Engineer: What surface does this antibody Fv cover on its target, a bacterial arsenate reductase?
The target sequence is: MSATPKVKIYHNPECGTSRNTLALIRNANIEPEIIEYLVNPPSKSELIQLIADAGLTVREAIRKNVDAYHDLELERDDWMDEQLLDFMLQHPILINRPFVVTELGTRLSRPSLK
The starting binder is: VH: EVQLVESGGGLVQPGGSLRLSCAASGFTFDFSLIHWVRQAPGKGLEWVARILPPGDITRYADSVKGRFTISADTSKNTAYLQMNSLRAEDTAVYYCSRYTVGGGLENLVWGQGTLVTVSS VL: DIQMTQSPSSLSASVGDRVTITCRASQDTGYRVAWYQQKPGKAPKLLIYSASKLKSGVPSRFSGSRSGTDFTLTISSLQPEDFATYYCQQNRPRIWTFGQGTKVEIK

The predicted pose of the binder on its target:
Amino acid sequence: MSATPKVKIYHNPECGTSRNTLALIRNANIEPEIIEYLVNPPSKSELIQLIADAGLTVREAIRKNVDAYHDLELERDDWMDEQLLDFMLQHPILINRPFVVTELGTRLSRPSLK
Amino acid sequence: EVQLVESGGGLVQPGGSLRLSCAASGFTFDFSLIHWVRQAPGKGLEWVARILPPGDITRYADSVKGRFTISADTSKNTAYLQMNSLRAEDTAVYYCSRYTVGGGLENLVWGQGTLVTVSS
Amino acid sequence: DIQMTQSPSSLSASVGDRVTITCRASQDTGYRVAWYQQKPGKAPKLLIYSASKLKSGVPSRFSGSRSGTDFTLTISSLQPEDFATYYCQQNRPRIWTFGQGTKVEIK
């Protein structure tokens, strides 16, 4: 088989972890599909799939150390997951990063590149 | 394109009431922060109130608590400021503004303002 | 609530001058201070957020800085279109507080 492994990274170029993860993928001689999710956010169904495939809760997929998390009062425990997802889609800075999608699975934060 | 349009301003006597509207167009109103900010003639900006329509979470400046009520009707893509027991010092241009994308305040949208004059 | 004390209330300057406007917060705000420009008859325009981050599309002659509870807006080389009133704002969670404004007049 001559097919190149397909890797997708939901990337924030201003984030050190996201840049380091991209570099690790490239050091493995893979050129990933780069999705700059702040400019081109995922659809709701895509976001749900990313979170589920990563084995996370919706809250674990939310970036908490940003102004939007506090301004939107997302720390309240009475938000439903559907509401949290809609907040993340309307405010993509809330989407934790990077998500990395491979044939082997989906991960958040630390890349498990092969 | 995204727009906010305020309406409902006008002349009112002290002790009277007005309801201001802030109509959004160009995208969905839900899951945004909506603020009202006012500016008296020749004076500075004063934050008045805000609402997060999901959860109906409201906050008010001390100067308007008990007199003003902020609300939203997401089916009409519109926020409201109900102003009761109006006083001369409430005379101002009232702006609405909307917090529309991630990254904090960087993508605030402001309306053009609507003038409220409270005078005998 | 956190008060924002802005100074000066007005200043006169020539095109090309460096202009500095300061705000002092009554309590620790972290980096949660923004700067706005307002021209007569217009809504405020966001320039700087998170104390020092330049909003997209704002000229690079504008900059912001923080030292403790003291915040500074700097215009490195004043242009004719910079004649306006400037406001600082704290936005720690849930409410906003504005400074009283600084009117920048061109000589």

Analyst: It covers a mostly helical patch, with acidic D67, D71, E73 and E75 beside hydrophobic L72, W79 and F87 and polar Q90 and H91. Binder residues are marked HC or LC for heavy or light chain, and numbering is sequential along each chain. All structures and binding effects here are computed, not measured.

Engineer: What does HC G103->Y do to binding?

Analyst: Nothing, essentially, in the prediction, so the starting design remains the reference. Glycine has no stable contact, and tyrosine only grazes target D67. The binder shifts, gaining some contacts and losing others, which may cancel out.

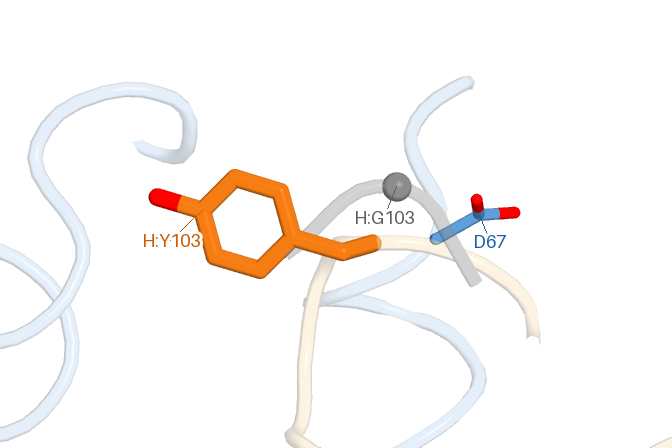
HC G103->Y near target D67, with the old binder overlaid on the new pose, the old residue gray, the new orange and the target blue. Each close-up shows one of several predicted models, with close polar atoms joined by dashes; the description keeps to bonds found in a majority of the models.

Engineer: Does HC R50->G leave binding unchanged?

Analyst: No, predicted binding goes down. Arginine forms a salt bridge with target E73, and the mutant cannot be placed reliably. Losing that charge pair is the likely cause.

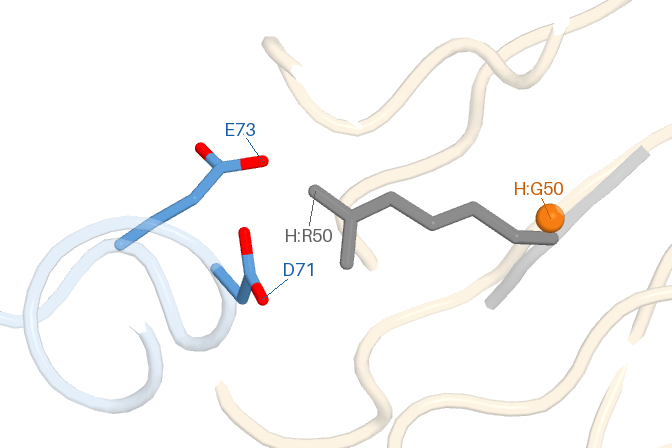
HC R50->G overlaid on the earlier pose, with target D71 and E73.

Engineer: Would the HC V101->P mutant lose its grip?

Analyst: No, its grip is expected to tighten, and it becomes the reference. Valine contributes a backbone hydrogen bond to target H91, while proline nestles against target A68, D71 and L72. Its ring may both fill that space and stiffen the loop.

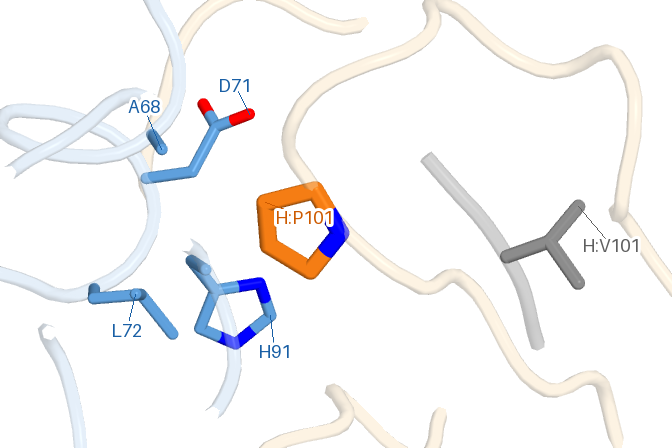
HC V101->P with target A68, D71, L72 and H91, the old binder overlaid on the new pose.

Engineer: Will the target be bound less tightly after HC R50->I?

Analyst: Yes, far less tightly by prediction, with no dependable pose. Isoleucine offers bulk but cannot replace the salt bridge to target E73. Together with the glycine mutant, this suggests that the position needs arginine's charge and reach.

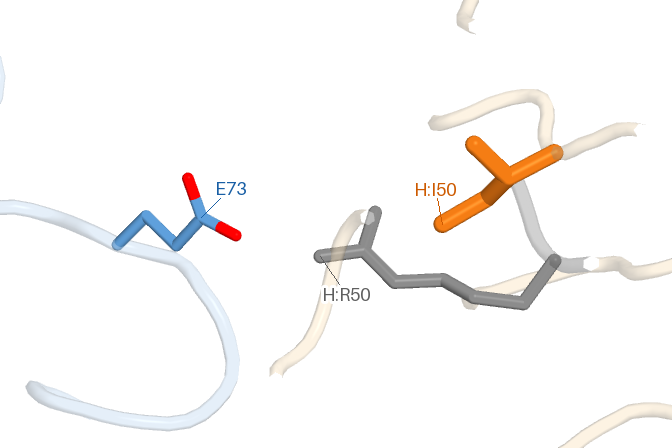
HC R50->I with target E73.

Engineer: Does HC P54->L bind more tightly than the reference?

Analyst: Yes, it is modelled as tighter, and the change is kept. Proline rests on target W79 and F87, leucine on F87, while HC T28 gains packing and a hydrogen bond with target Q90. The benefit may therefore be partly indirect.

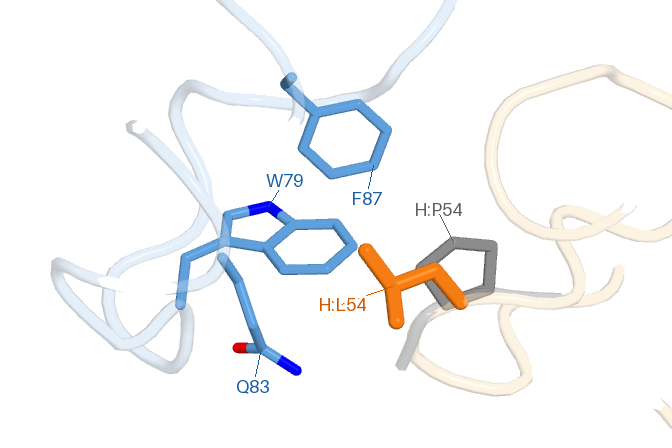
HC P54->L with target W79, Q83 and F87.

Engineer: Does HC T100->D reduce affinity?

Analyst: No, computed affinity increases, making this the reference. Threonine only brushes target H91, whereas aspartate hydrogen-bonds to it, plausibly because a carboxylate is a good acceptor for histidine. A backbone hydrogen bond to H91 also passes from HC P101 to HC G102, and HC R59 approaches the similarly charged target R76.

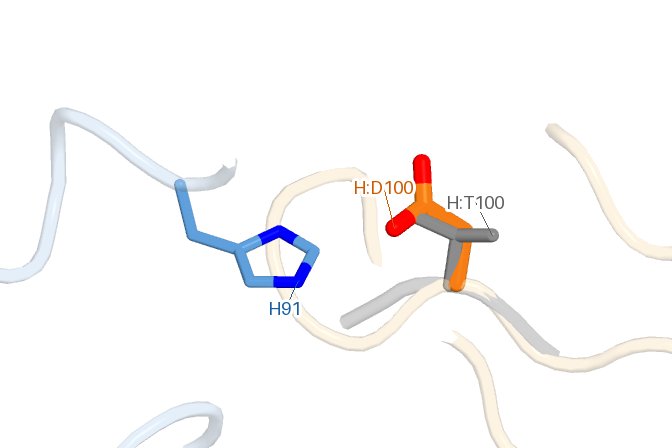
HC T100->D with target H91.

Engineer: Describe the binding consequence of HC L52->N.

Analyst: Negligible, as predicted, so leucine stays. It lies against target L72, W79 and F87. Asparagine keeps the W79 contact and hydrogen-bonds to the L72 backbone, which may offset the lost hydrophobic packing.

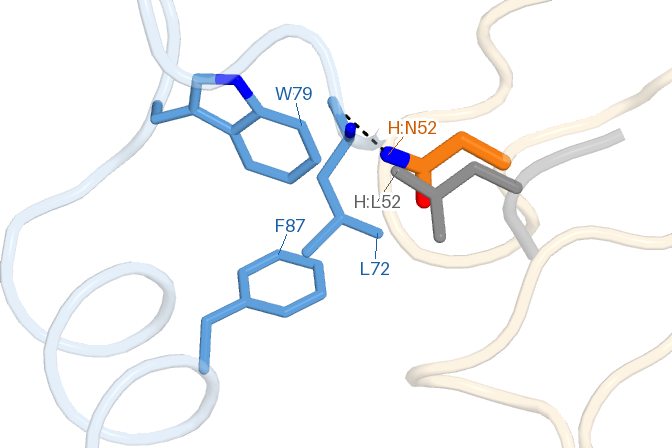
HC L52->N with target L72, W79 and F87.

Engineer: Does HC D56->G leave binding unchanged?

Analyst: Yes, predicted binding is about the same, and the reference stands. Neither residue makes a lasting contact with the target, which probably explains why.

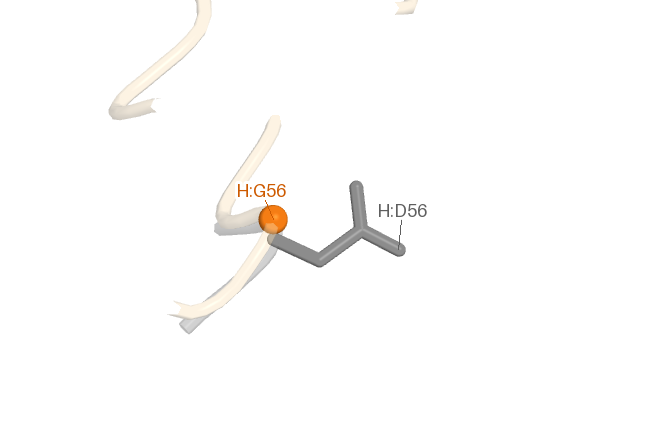
HC D56->G, with no target residue near enough to draw.

Engineer: If HC Y99->T were made, would it lose grip?

Analyst: Yes, its modelled grip loosens greatly. Tyrosine both presses against target D71 and hydrogen-bonds to it. Threonine also has a hydroxyl but is probably too short to reach, though the mutant has no trustworthy pose to confirm that.

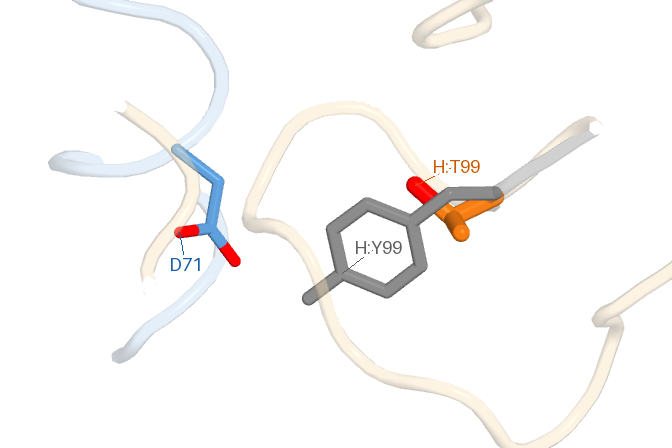
HC Y99->T overlaid on the earlier pose, with target D71.

Engineer: Will the target be held less tightly after LC R94->Y?

Analyst: No, about equally tightly in the prediction, and arginine is retained. It forms salt bridges with target E73 and E75. Tyrosine preserves the packing against E73 and hydrogen-bonds to E75, while HC R59 no longer crowds target R76. A neutral hydrogen-bond donor seems sufficient here.

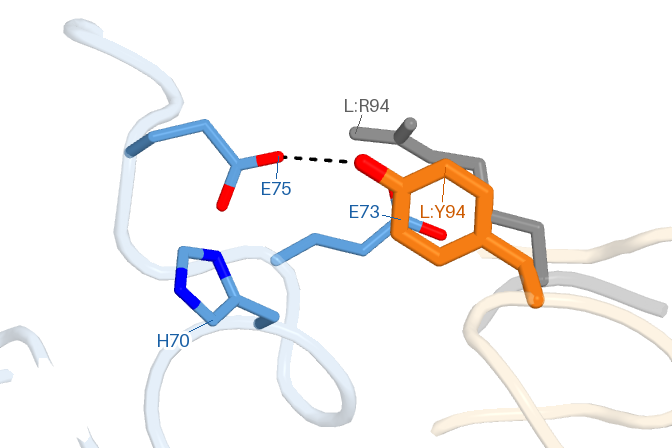
LC R94->Y with target H70, E73 and E75.

Engineer: Does HC G102->R bind more tightly than the reference?

Analyst: No, predicted binding is much weaker. Glycine's backbone hydrogen bond to target H91 gives way to arginine leaning on that histidine. The loop may need glycine's small size or flexibility to make the bond, and separating HC R59 from target R76 evidently does not compensate.

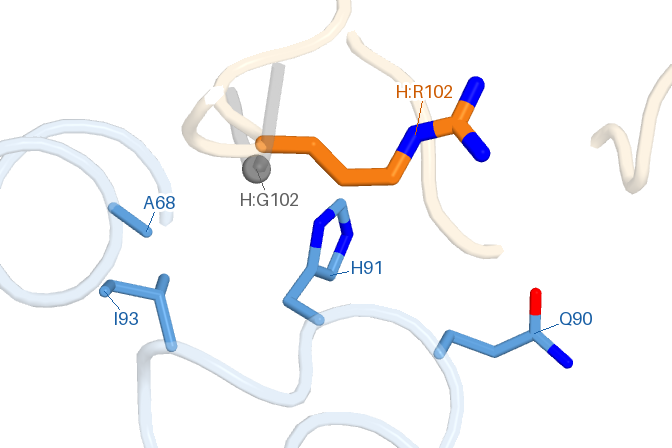
HC G102->R with target A68, Q90, H91 and I93.

Engineer: Does HC F31->L reduce affinity?

Analyst: No, computed affinity seems steady, and the reference keeps phenylalanine. Both residues sit against target D86, F87 and Q90 and make a backbone hydrogen bond to target H91, so the aromatic ring appears dispensable.

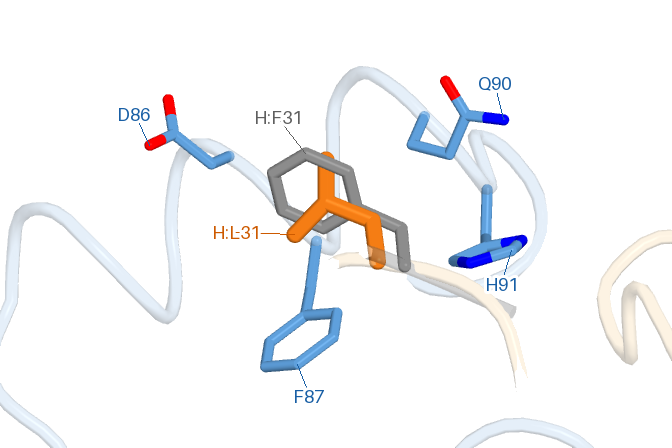
HC F31->L with target D86, F87, Q90 and H91.

Engineer: What is a verdict on the effect of HC L33->K on binding?

Analyst: Decline, and the predicted drop is steep. Leucine contacts target D71, but the lysine mutant has no reliable placement despite that nearby acid. Perhaps burying its charge costs more than any salt bridge could repay.

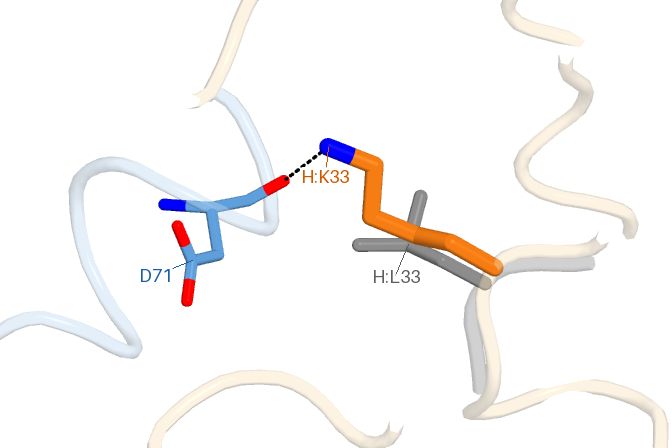
HC L33->K with target D71.

Engineer: Is binding unchanged by HC G55->D?

Analyst: No, it is predicted to fall sharply. Glycine just skims target W79, and the mutant's pose is too uncertain to read contacts from. There may be no room for a charged side chain beside that ring, or the turn may need glycine.

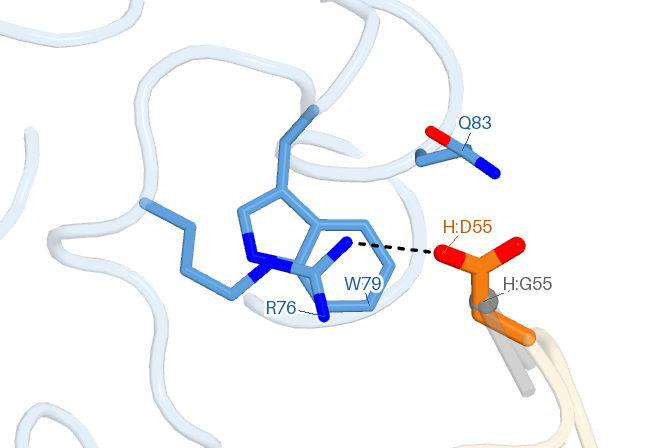
HC G55->D with target R76, W79 and Q83.

Engineer: Which design comes out best overall?

Analyst: The mutant carrying HC P54->L + T100->D + V101->P. It is predicted to bind far better than the starting design, with moderate confidence in its modelled interface.
Its sequence is: VH: EVQLVESGGGLVQPGGSLRLSCAASGFTFDFSLIHWVRQAPGKGLEWVARILPLGDITRYADSVKGRFTISADTSKNTAYLQMNSLRAEDTAVYYCSRYDPGGGLENLVWGQGTLVTVSS VL: DIQMTQSPSSLSASVGDRVTITCRASQDTGYRVAWYQQKPGKAPKLLIYSASKLKSGVPSRFSGSRSGTDFTLTISSLQPEDFATYYCQQNRPRIWTFGQGTKVEIK

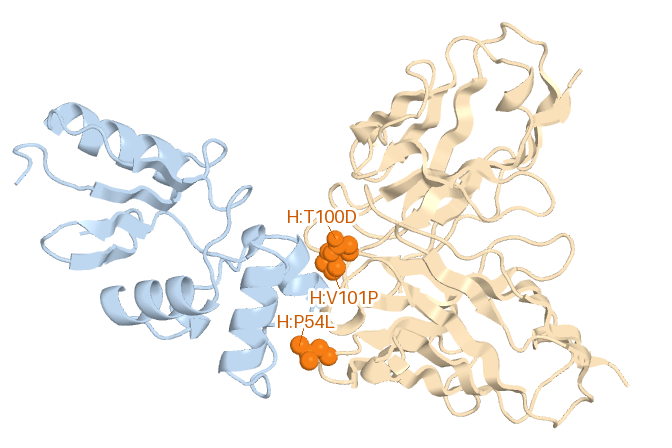
The whole final complex, with the target pale blue, the binder pale orange and the changed side chains as orange spheres.

Engineer: What does this target want from a binder?

Analyst: On the acidic stretch, the predictions favor well-placed partners: HC R50 paired with target E73, and the long hydrogen-bond donor HC Y99 and nonpolar HC L33 against target D71. LC R32 and HC R59 add salt bridges, though neither is varied.

Around target H91, they favor an acceptor, HC D100, and a backbone bond from HC G102, with HC P101 between them fitting against target A68, D71 and L72. On the hydrophobic patch they favor leucine at HC 54, which in the final model meets target W79, Q83 and F87. HC 31, HC 52 and LC 94 tolerate substitutes that preserve or replace their contacts.

The predictions argue against removing HC R50, shortening HC Y99, putting lysine at HC 33, or replacing the glycines at HC 55 and HC 102 with charged side chains. Although the surface is acidic, neither added positive charge improves predicted binding.